The target was a DUF1254 domain-containing protein from Bacillota, and the sequence used may represent just one domain of it. Its site was a surface of β-strands, rich in aromatic and other hydrophobic side chains, together with an adjoining loop. The starting design, an 84-residue minibinder, lay against this surface with its first two helices.

Target sequence: MITYANITPEFKDVVTPNVDTVYCAAFLELSQKPVVLSVPDTDDRYYEVQMMDAYTNTFASVGRRTTGTKAGQFAIVGPDWKGVLPSGLKAIKSPTNTAWLVGRVLSKGSHDEEEARRILRQITLTALGHEPAYRKTG

Starting design: DSEEVRRKHLEIMRLMYRLLRLARSEEHRERINELMITIAFALLDYQEMNPDDEEAIRRYIRRLKRIIRRMRRLLEEIEAENAQ

Folding the sequences together gives this model.
């Protein structure tokens, strides 16, 4: 089971010395099932979900500068998976069965951090075909 | 060297998979999340690193070794708790 973690940056001077950014990270294992990345409409707020393969090469990016800021869903698919995706679900093929995801949402200083975290919490990962039976959704 | 880096990266992936699969407590999950961020920043630093800077690569390998030790200790704690 892959868990997506929401994390506030602790090392701003190492990564972005002059810009507040809230981060999340995940580790994916893709040999058995695709993982669906869901992103919210960020109302033009800068964000990125960068995807790195086992060799640390970036193989995809979801975000304002690539796929835009409207809400969306993307199936991250391993190289050995042979199934069929639901119609309309966009595929992102990973070169390797393991991958790292690093998510970033711009926070324009401390006054904006709570909104950035709210958006970050809406970036989610779920296994394909594993809708939460225990959750009440509309 | 880059071969040792690849071996360490693969070991980190194996350890992360086991940690995520076995952790049950909120405390352990929080520590795994801290490790994920630590690893993510290390990977981003590596992507920007000059591959010909041997001193930087050696420091990076030591950084990966420290991460691996933290992961192994956490895994031992998780396994011990699960055995109860």
């Amino acid at each position: 089971m892959i868990t997506y973690a929401n994390i506030t940056p602790e090392f701003k001077d190492v990564v972005t010395p002059n810009v507040d950014t809230v981060y999340c990270a995940a580790f994916l294992e893709l040999s058995q099932k695709p993982v669906v990345l869901s992103v919210p409409d960020t109302d033009d707020r800068y964000y990125e979900v960068q995807m790195m393969d086992a060799y640390t090469n970036t193989f995809a990016s979801v975000g304002r500068r690539t796929t835009g800021t409207k809400a969306g869903q993307f199936a991250i698919v391993g190289p050995d998976w042979k199934g069929v995706l639901p119609s309309g679900l966009k595929a992102i093929k990973s070169p390797t069965n393991t991958a790292w995801l690093v998510g970033r949402v711009l926070s324009k200083g401390s006054h904006d951090e709570e909104e950035a975290r709210r958006i970050l919490r809406q970036i989610t990962l779920t296994a394909l075909g594993h809708e939460p039976a225990y959750r009440k959704t509309g | 060297d880059s071969e040792e880096v690849r071996r360490k990266h693969l070991e980190i992936m194996r350890l992360m998979y086991r940690l995520l699969r076995l952790a049950r407590s909120e405390e352990h999950r929080e520590r795994i999340n801290e490790l994920m961020i630590t690893i993510a920043f290390a990977l981003l630093d590596y992507q920007e690193m000059n591959p010909d800077d041997e001193e930087a690569i050696r420091r990076y390998i030591r950084r990966l070794k420290r991460i691996i030790r933290r992961m192994r200790r956490l895994l031992e704690e998780i396994e011990a708790e699960n055995a109860q």

All structures and binding effects described here were model predictions, not experimental findings. Each round altered the best design so far and was judged against it. Swapped residues always belonged to the binder, and the partners named for them belonged to the target.

The first round made two swaps in helix 2, Asn33Met/Leu43Phe. Asn33 had only grazed the target's Ala5 and Ile7, while Leu43 rested against Met52 and Trp100. The double mutation was predicted to spare affinity, and it was not kept. Met33 reached Phe11, and Phe43 added Thr56 to the leucine's partners, but the binder's Met36 lost Ala25. Larger hydrophobic side chains apparently fitted without net benefit.

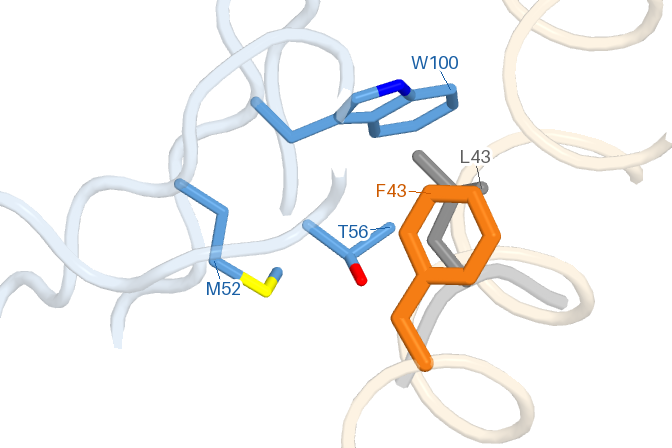
Leu43Phe beside Met52, Thr56 and Trp100, with the old side chain in gray, the new one in orange and the target's residues in blue. Dashes in these pictures mark polar contacts in a single prediction; a bond that most other predictions lack is treated as absent in the text.

Leu44Phe enlarged the next residue of helix 2, which lay against the target's Val102. Set against the starting design, the variant was inferior in predicted binding and was dropped. The ring reached Tyr23 and Arg104 as well as Val102, and the binder's Ile37 gained Phe11. These added contacts did not explain the loss, though a rigid ring may have suited the space less well than leucine.

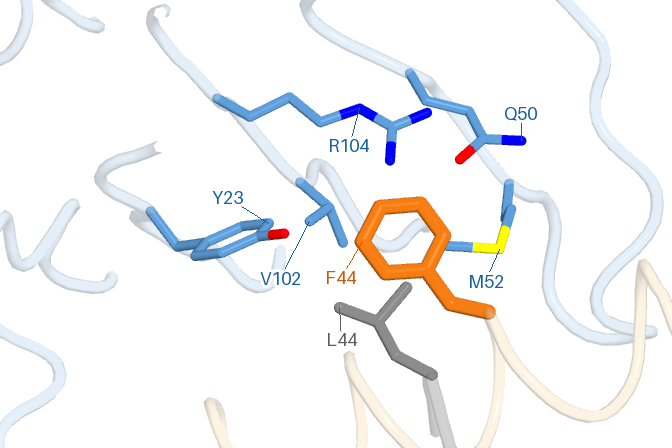
Leu44Phe with the target's Tyr23, Met52, Val102 and Arg104.

Phe41Ile removed a helix 2 ring that leaned on the target's Tyr23. As far as predicted binding went, the swap was neutral, and Phe41 stayed. Ile41 found no lasting partner, while the binder's Ala40 came against Val102. The aromatic pairing therefore seemed dispensable.

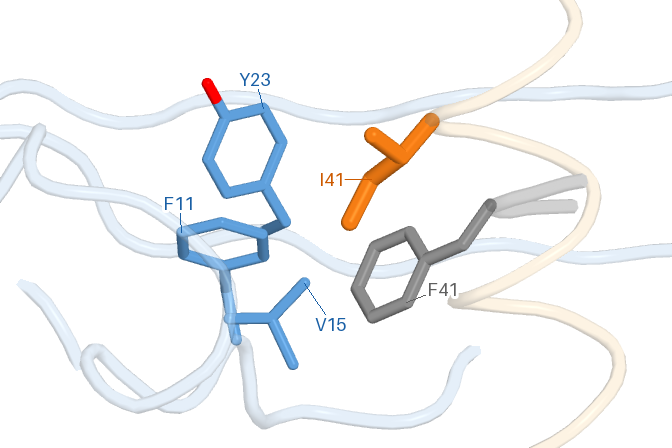
Phe41Ile with the target's Phe11, Val15 and Tyr23.

Met16Glu put an acid into helix 1, where methionine had lain against the target's Phe27 and Trp100. Modelled engagement of the target waned, and the swap was discarded. Glutamate touched the same rings, so the likely cost was chemical: a carboxylate against aromatic faces gives up water and receives little in return.

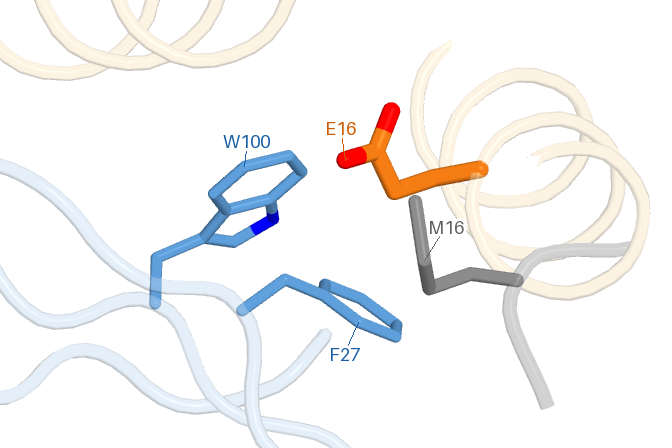
Met16Glu with the target's Phe27 and Trp100.

Asp45Ala trimmed a helix 2 residue that had no persistent contact with the target. Predicted affinity went up, and the variant became the best design so far. Ala45 had no steady partner either, so contacts did not account for the gain. Alanine favors a helix more than aspartate does, and removing a charge near the target's Val14 may also have helped.

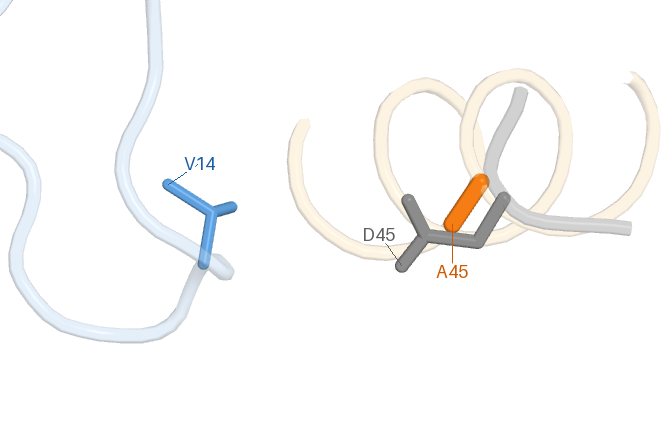
Asp45Ala with the target's Val14.

Leu43Lys placed a positive charge where leucine met the target's Met52 and Trp100. The mutation was predicted to compromise affinity severely, and Leu43 was retained. Lysine kept both partners and hydrogen-bonded to Thr56, as did the binder's His9, while the binder's Gln47 lost Met52 and its Phe41 lost Val14. The new bonds probably could not repay the burial of a charge in a hydrophobic patch.

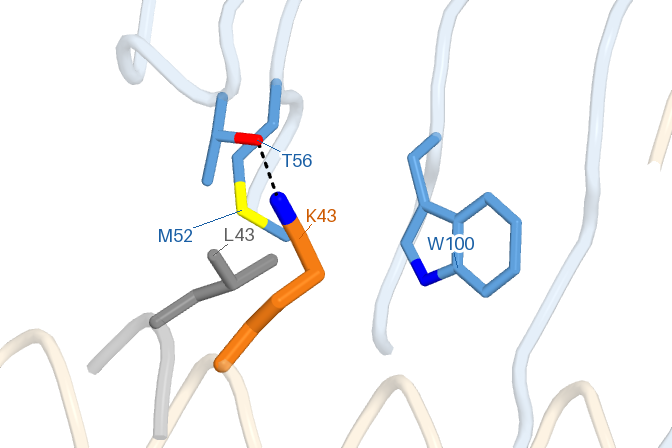
Leu43Lys with the target's Met52, Thr56 and Trp100.

Tyr46Asp replaced a helix 2 tyrosine that only brushed the target's Thr56. Compared with the best design so far, the variant was inferior in computed binding and was set aside. Aspartate brushed Thr56 too, but the binder's Phe41 and Gln47 lost their contacts with Val14 and Met52. The tyrosine may have supported its neighbors, or aspartate may have unsettled the helix.

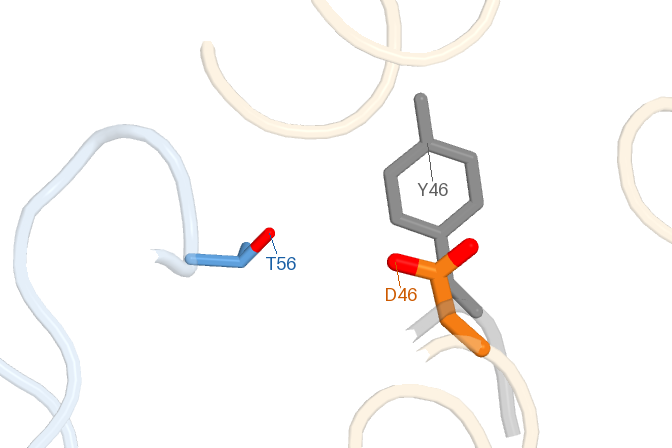
Tyr46Asp with the target's Thr56.

Met13Asp/Met36Ile changed both helices. Met13, in helix 1, had touched the target's Phe27, Ala54, Thr98, Ala99 and Trp100, and Met36, in helix 2, had covered Ala25 and Ala26. For predicted binding the pair was beneficial, and both swaps were carried forward. Asp13 hydrogen-bonded to Thr98 and Trp100, while Ile36 extended its reach to Thr3, Phe27 and Trp100. A threonine hydroxyl and an indole NH can give a carboxylate the partners that Glu16 had lacked, but the gain could not be assigned to either swap alone.

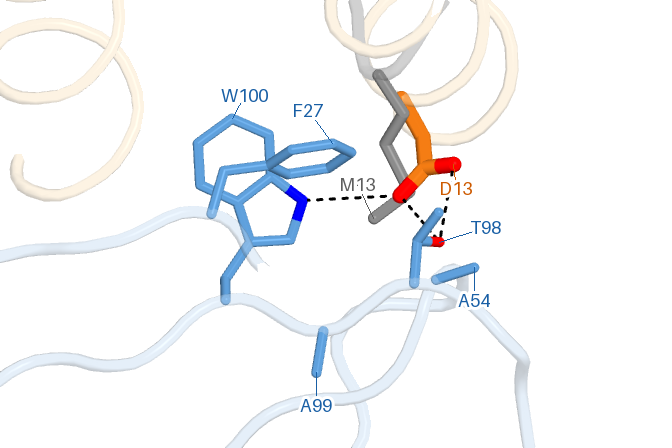
Met13Asp with the target's Phe27, Ala54, Thr98 and Trp100.

Asp13Ser then shortened the residue that bonded to the target's Thr98 and Trp100 and touched Phe27 and Ala54. Predicted engagement persisted essentially unchanged, and Asp13 stayed. Serine kept the hydrogen bond to Trp100 and formed another to the backbone of Ala54, although the binder's Gln47 lost its bond to the Thr56 backbone. A small polar group seemed sufficient here, even without a charge.

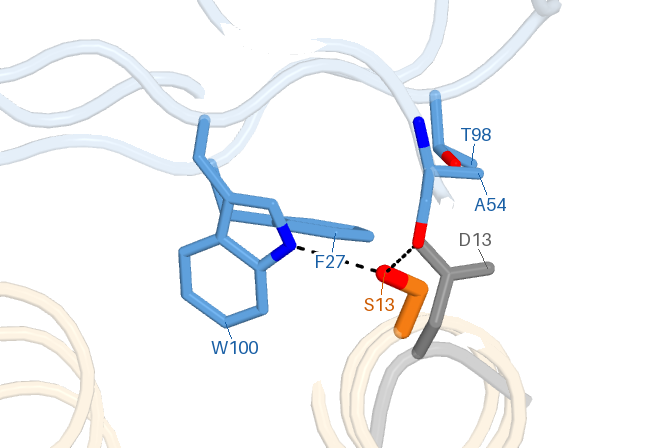
Asp13Ser with the target's Phe27, Ala54, Thr98 and Trp100.

Ile37Met altered a helix 2 residue that, in the best design so far, touched the target's Ala5. Predicted affinity rose, and the swap was adopted. Met37 lay instead against Cys24 and Ala25. Its longer, unbranched side chain plausibly settled onto this strand more easily than isoleucine could.

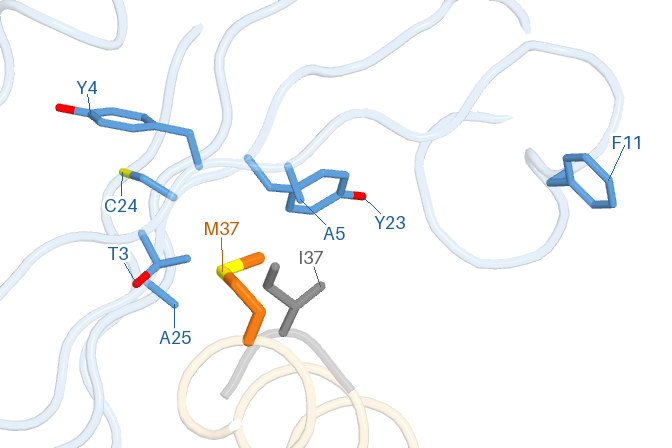
Ile37Met with the target's Ala5, Tyr23, Cys24 and Ala25.

Asn33Leu returned to a helix 2 position that now had no steady partner. The mutation left predicted affinity about where it was and was not taken up. Leu33 met Met1 and Thr3 at the target's N-terminus. As with the earlier methionine, hydrophobic contact at this margin appeared to be worth little.

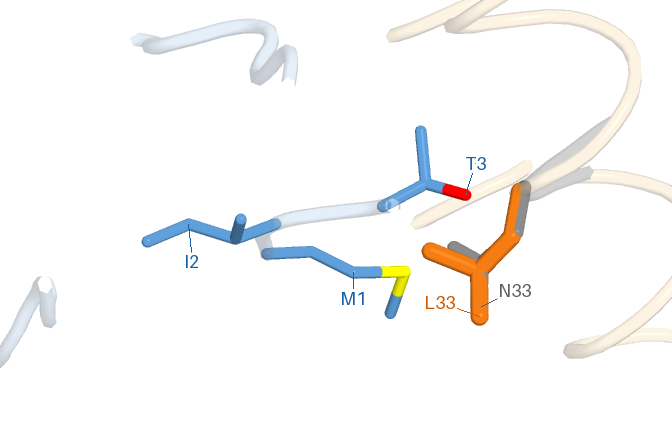
Asn33Leu with the target's Met1, Ile2 and Thr3.

Asp13Met/Ile39Thr restored the original residue in helix 1 and put a polar one into helix 2. Asp13 had bonded to the target's Thr98 and Trp100, and Ile39 had rested on Trp100. Measured against the best design so far only by computation, the variant bound less well and was rejected. Met13 touched Phe27, Ala54 and Trp100 without hydrogen bonding. Thr39 still met Trp100, but the binder's Ile36 lost it. Either the missing bonds or a less hydrophobic cover for the indole could have been responsible.

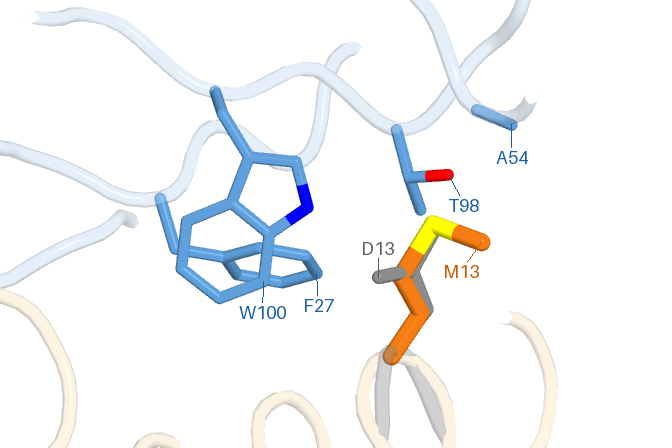
Asp13Met with the target's Phe27, Ala54, Thr98 and Trp100, the old binder laid onto the new pose.

Asp13Asn/Tyr17Thr, both in helix 1, neutralized the acid bonded to the target's Thr98 and Trp100 and removed a ring lying against Glu29. As far as modelled binding was concerned, the pair was neutral, and neither swap was kept. Asn13 preserved the bonds to Thr98 and Trp100, whereas Thr17 only skimmed the surface. This again suggested that hydrogen bonding mattered more than charge at position 13, and that Tyr17 was not essential.

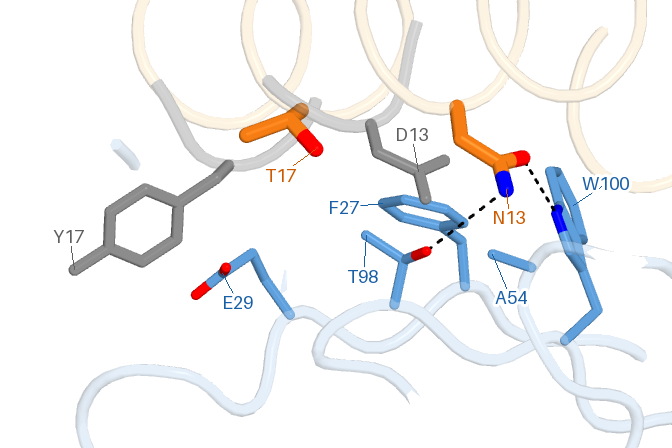
Asp13Asn/Tyr17Thr with the target's Phe27, Glu29, Thr98 and Trp100.

Leu20Met/Asn33Ser exchanged a helix 1 leucine that touched the target's Phe27, along with the unpartnered asparagine of helix 2. Computed engagement held steady, and the design was left as it was. Met20 took over the contact with Phe27, and Ser33 stayed clear of the target. The ring seemed to accept either hydrophobic neighbor.

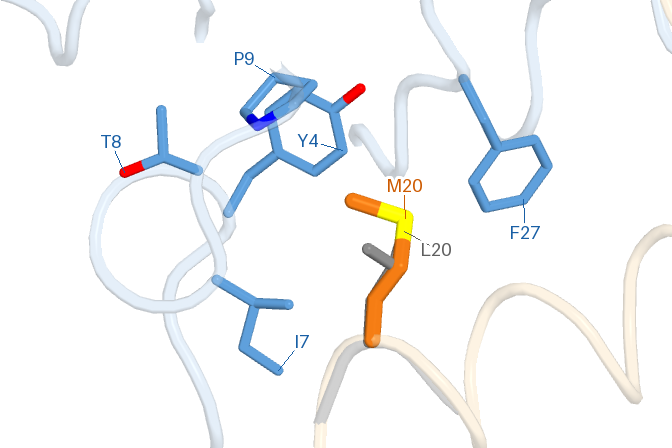
Leu20Met with the target's Tyr4, Ile7 and Phe27, the old binder laid onto the new pose.

Ile39Val/Leu44Ile made two conservative swaps in helix 2, where Ile39 met the target's Trp100 and Leu44 now met both Met52 and Val102. Predicted affinity stayed about the same, and the pair was not adopted. Val39 held on to Trp100, and Ile44 kept Val102 but not Met52. Both positions apparently allowed some change of shape among aliphatic side chains.

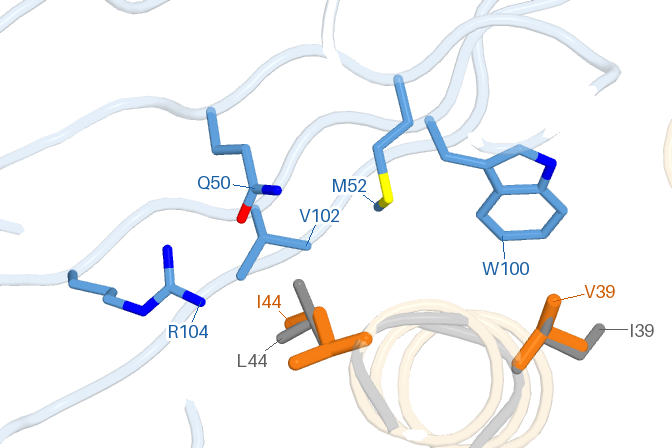
Ile39Val/Leu44Ile with the target's Met52, Trp100 and Val102, the old binder laid onto the new pose.

Arg29Met removed a charge from a helix 2 position with no regular target contact. The mutation was expected to spare affinity, and Arg29 remained. Methionine made only glancing contact with the target's Met1, so the position was probably too peripheral to matter much.

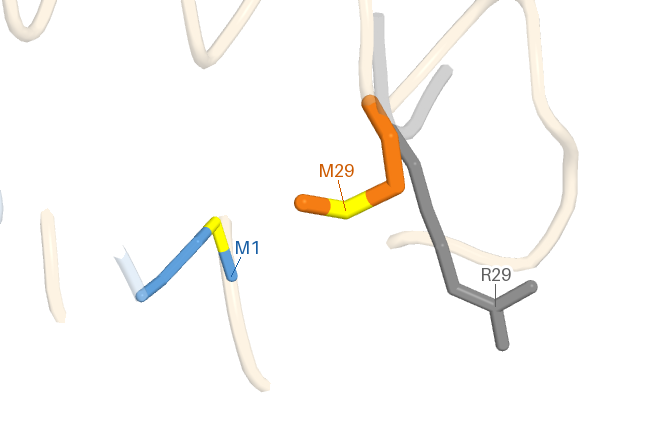
Arg29Met with the target's Met1.

Met16Leu revisited the helix 1 residue lying against the target's Phe27 and Trp100. Beside the best design so far, the variant was indistinguishable in predicted binding, and Met16 stayed. Leucine touched both rings, just as methionine and glutamate had. The three residues together suggested that hydrophobic character mattered more here than exact shape.

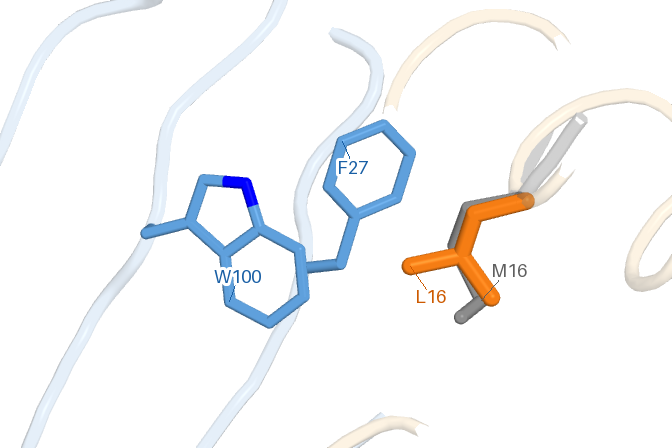
Met16Leu with the target's Phe27 and Trp100.

Leu44Asn/Tyr46His brought more polar side chains into helix 2, where Leu44 had covered the target's Met52 and Val102 and Tyr46 now rested on Thr56. For predicted binding the pair was detrimental, and it was dropped. Asn44 traded its hydrophobic contacts for a hydrogen bond to Arg104, and His46 had no lasting partner. The binder's Ile36 also lost Trp100, and its Gln47 lost Met52. Thinner hydrophobic packing was a likely cause, though the share of each swap was unknown.

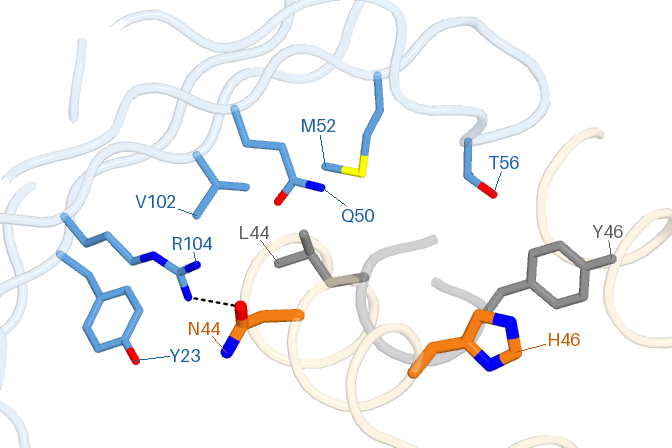
Leu44Asn/Tyr46His with the target's Met52, Thr56, Val102 and Arg104.

Leu43Val shortened the helix 2 residue in contact with the target's Met52 and Trp100. Predicted engagement was little changed, and Leu43 was kept. Valine touched Met52 and Thr56 but no longer Trp100, while the binder's His9 gained hydrogen bonds to Thr56 and the Tyr55 backbone, perhaps in compensation. Taken with phenylalanine and lysine, this implied that the position tolerated a range of sizes far better than a positive charge.

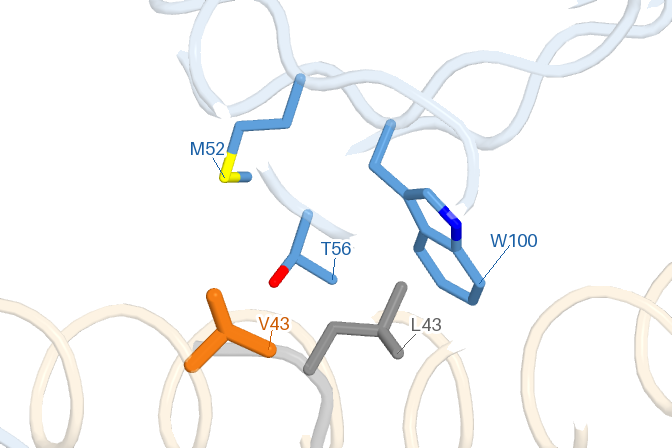
Leu43Val with the target's Met52, Thr56 and Trp100.

The best design overall was the one reached with Ile37Met, which also carried Asp45Ala and Met13Asp/Met36Ile. Its predicted binding was far better than that of the starting design, and its interface was modelled with confidence.

Final design: DSEEVRRKHLEIDRLMYRLLRLARSEEHRERINELIMTIAFALLAYQEMNPDDEEAIRRYIRRLKRIIRRMRRLLEEIEAENAQ

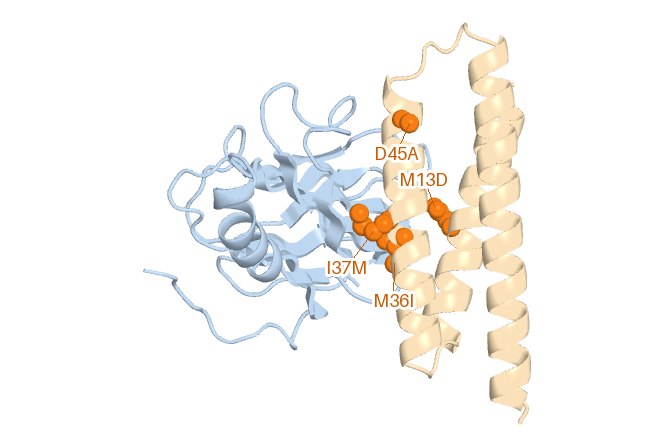
The whole final complex, with the target in pale blue, the binder in pale orange and the side chains that differ from the start as orange spheres.

The predictions favored a binder that covered the target's Phe27, Trp100, Met52 and Val102 with uncharged, hydrophobic side chains. Methionine or leucine served at binder positions 16 and 20, isoleucine or valine at 39, leucine, valine or phenylalanine at 43, and leucine or isoleucine at 44. Met37 was preferred against the target's Cys24 and Ala25, with Ile36 beside it, although the latter's separate contribution was not established.

Within this hydrophobic face, the favored designs had a small hydrogen-bonding residue at position 13, whether aspartate, asparagine or serine, bonded to the target's Trp100. Along the loop, the binder's Arg6 and His9 met Tyr55 and Thr56, and its Gln47 bonded to Gln50, Thr58 and the Thr56 backbone, but none of these was varied. Alanine was favored over aspartate at 45 and tyrosine was best retained at 46, while positions 17, 29, 33 and 41 tolerated the swaps tried.

The predictions argued most strongly against lysine at 43, and also against acids at 16 and 46, phenylalanine at 44, and the Leu44Asn/Tyr46His and Asp13Met/Ile39Thr pairs. Added contacts or hydrogen bonds were not enough in themselves, and seemed to help only where the side chain's chemistry matched the surface beneath it.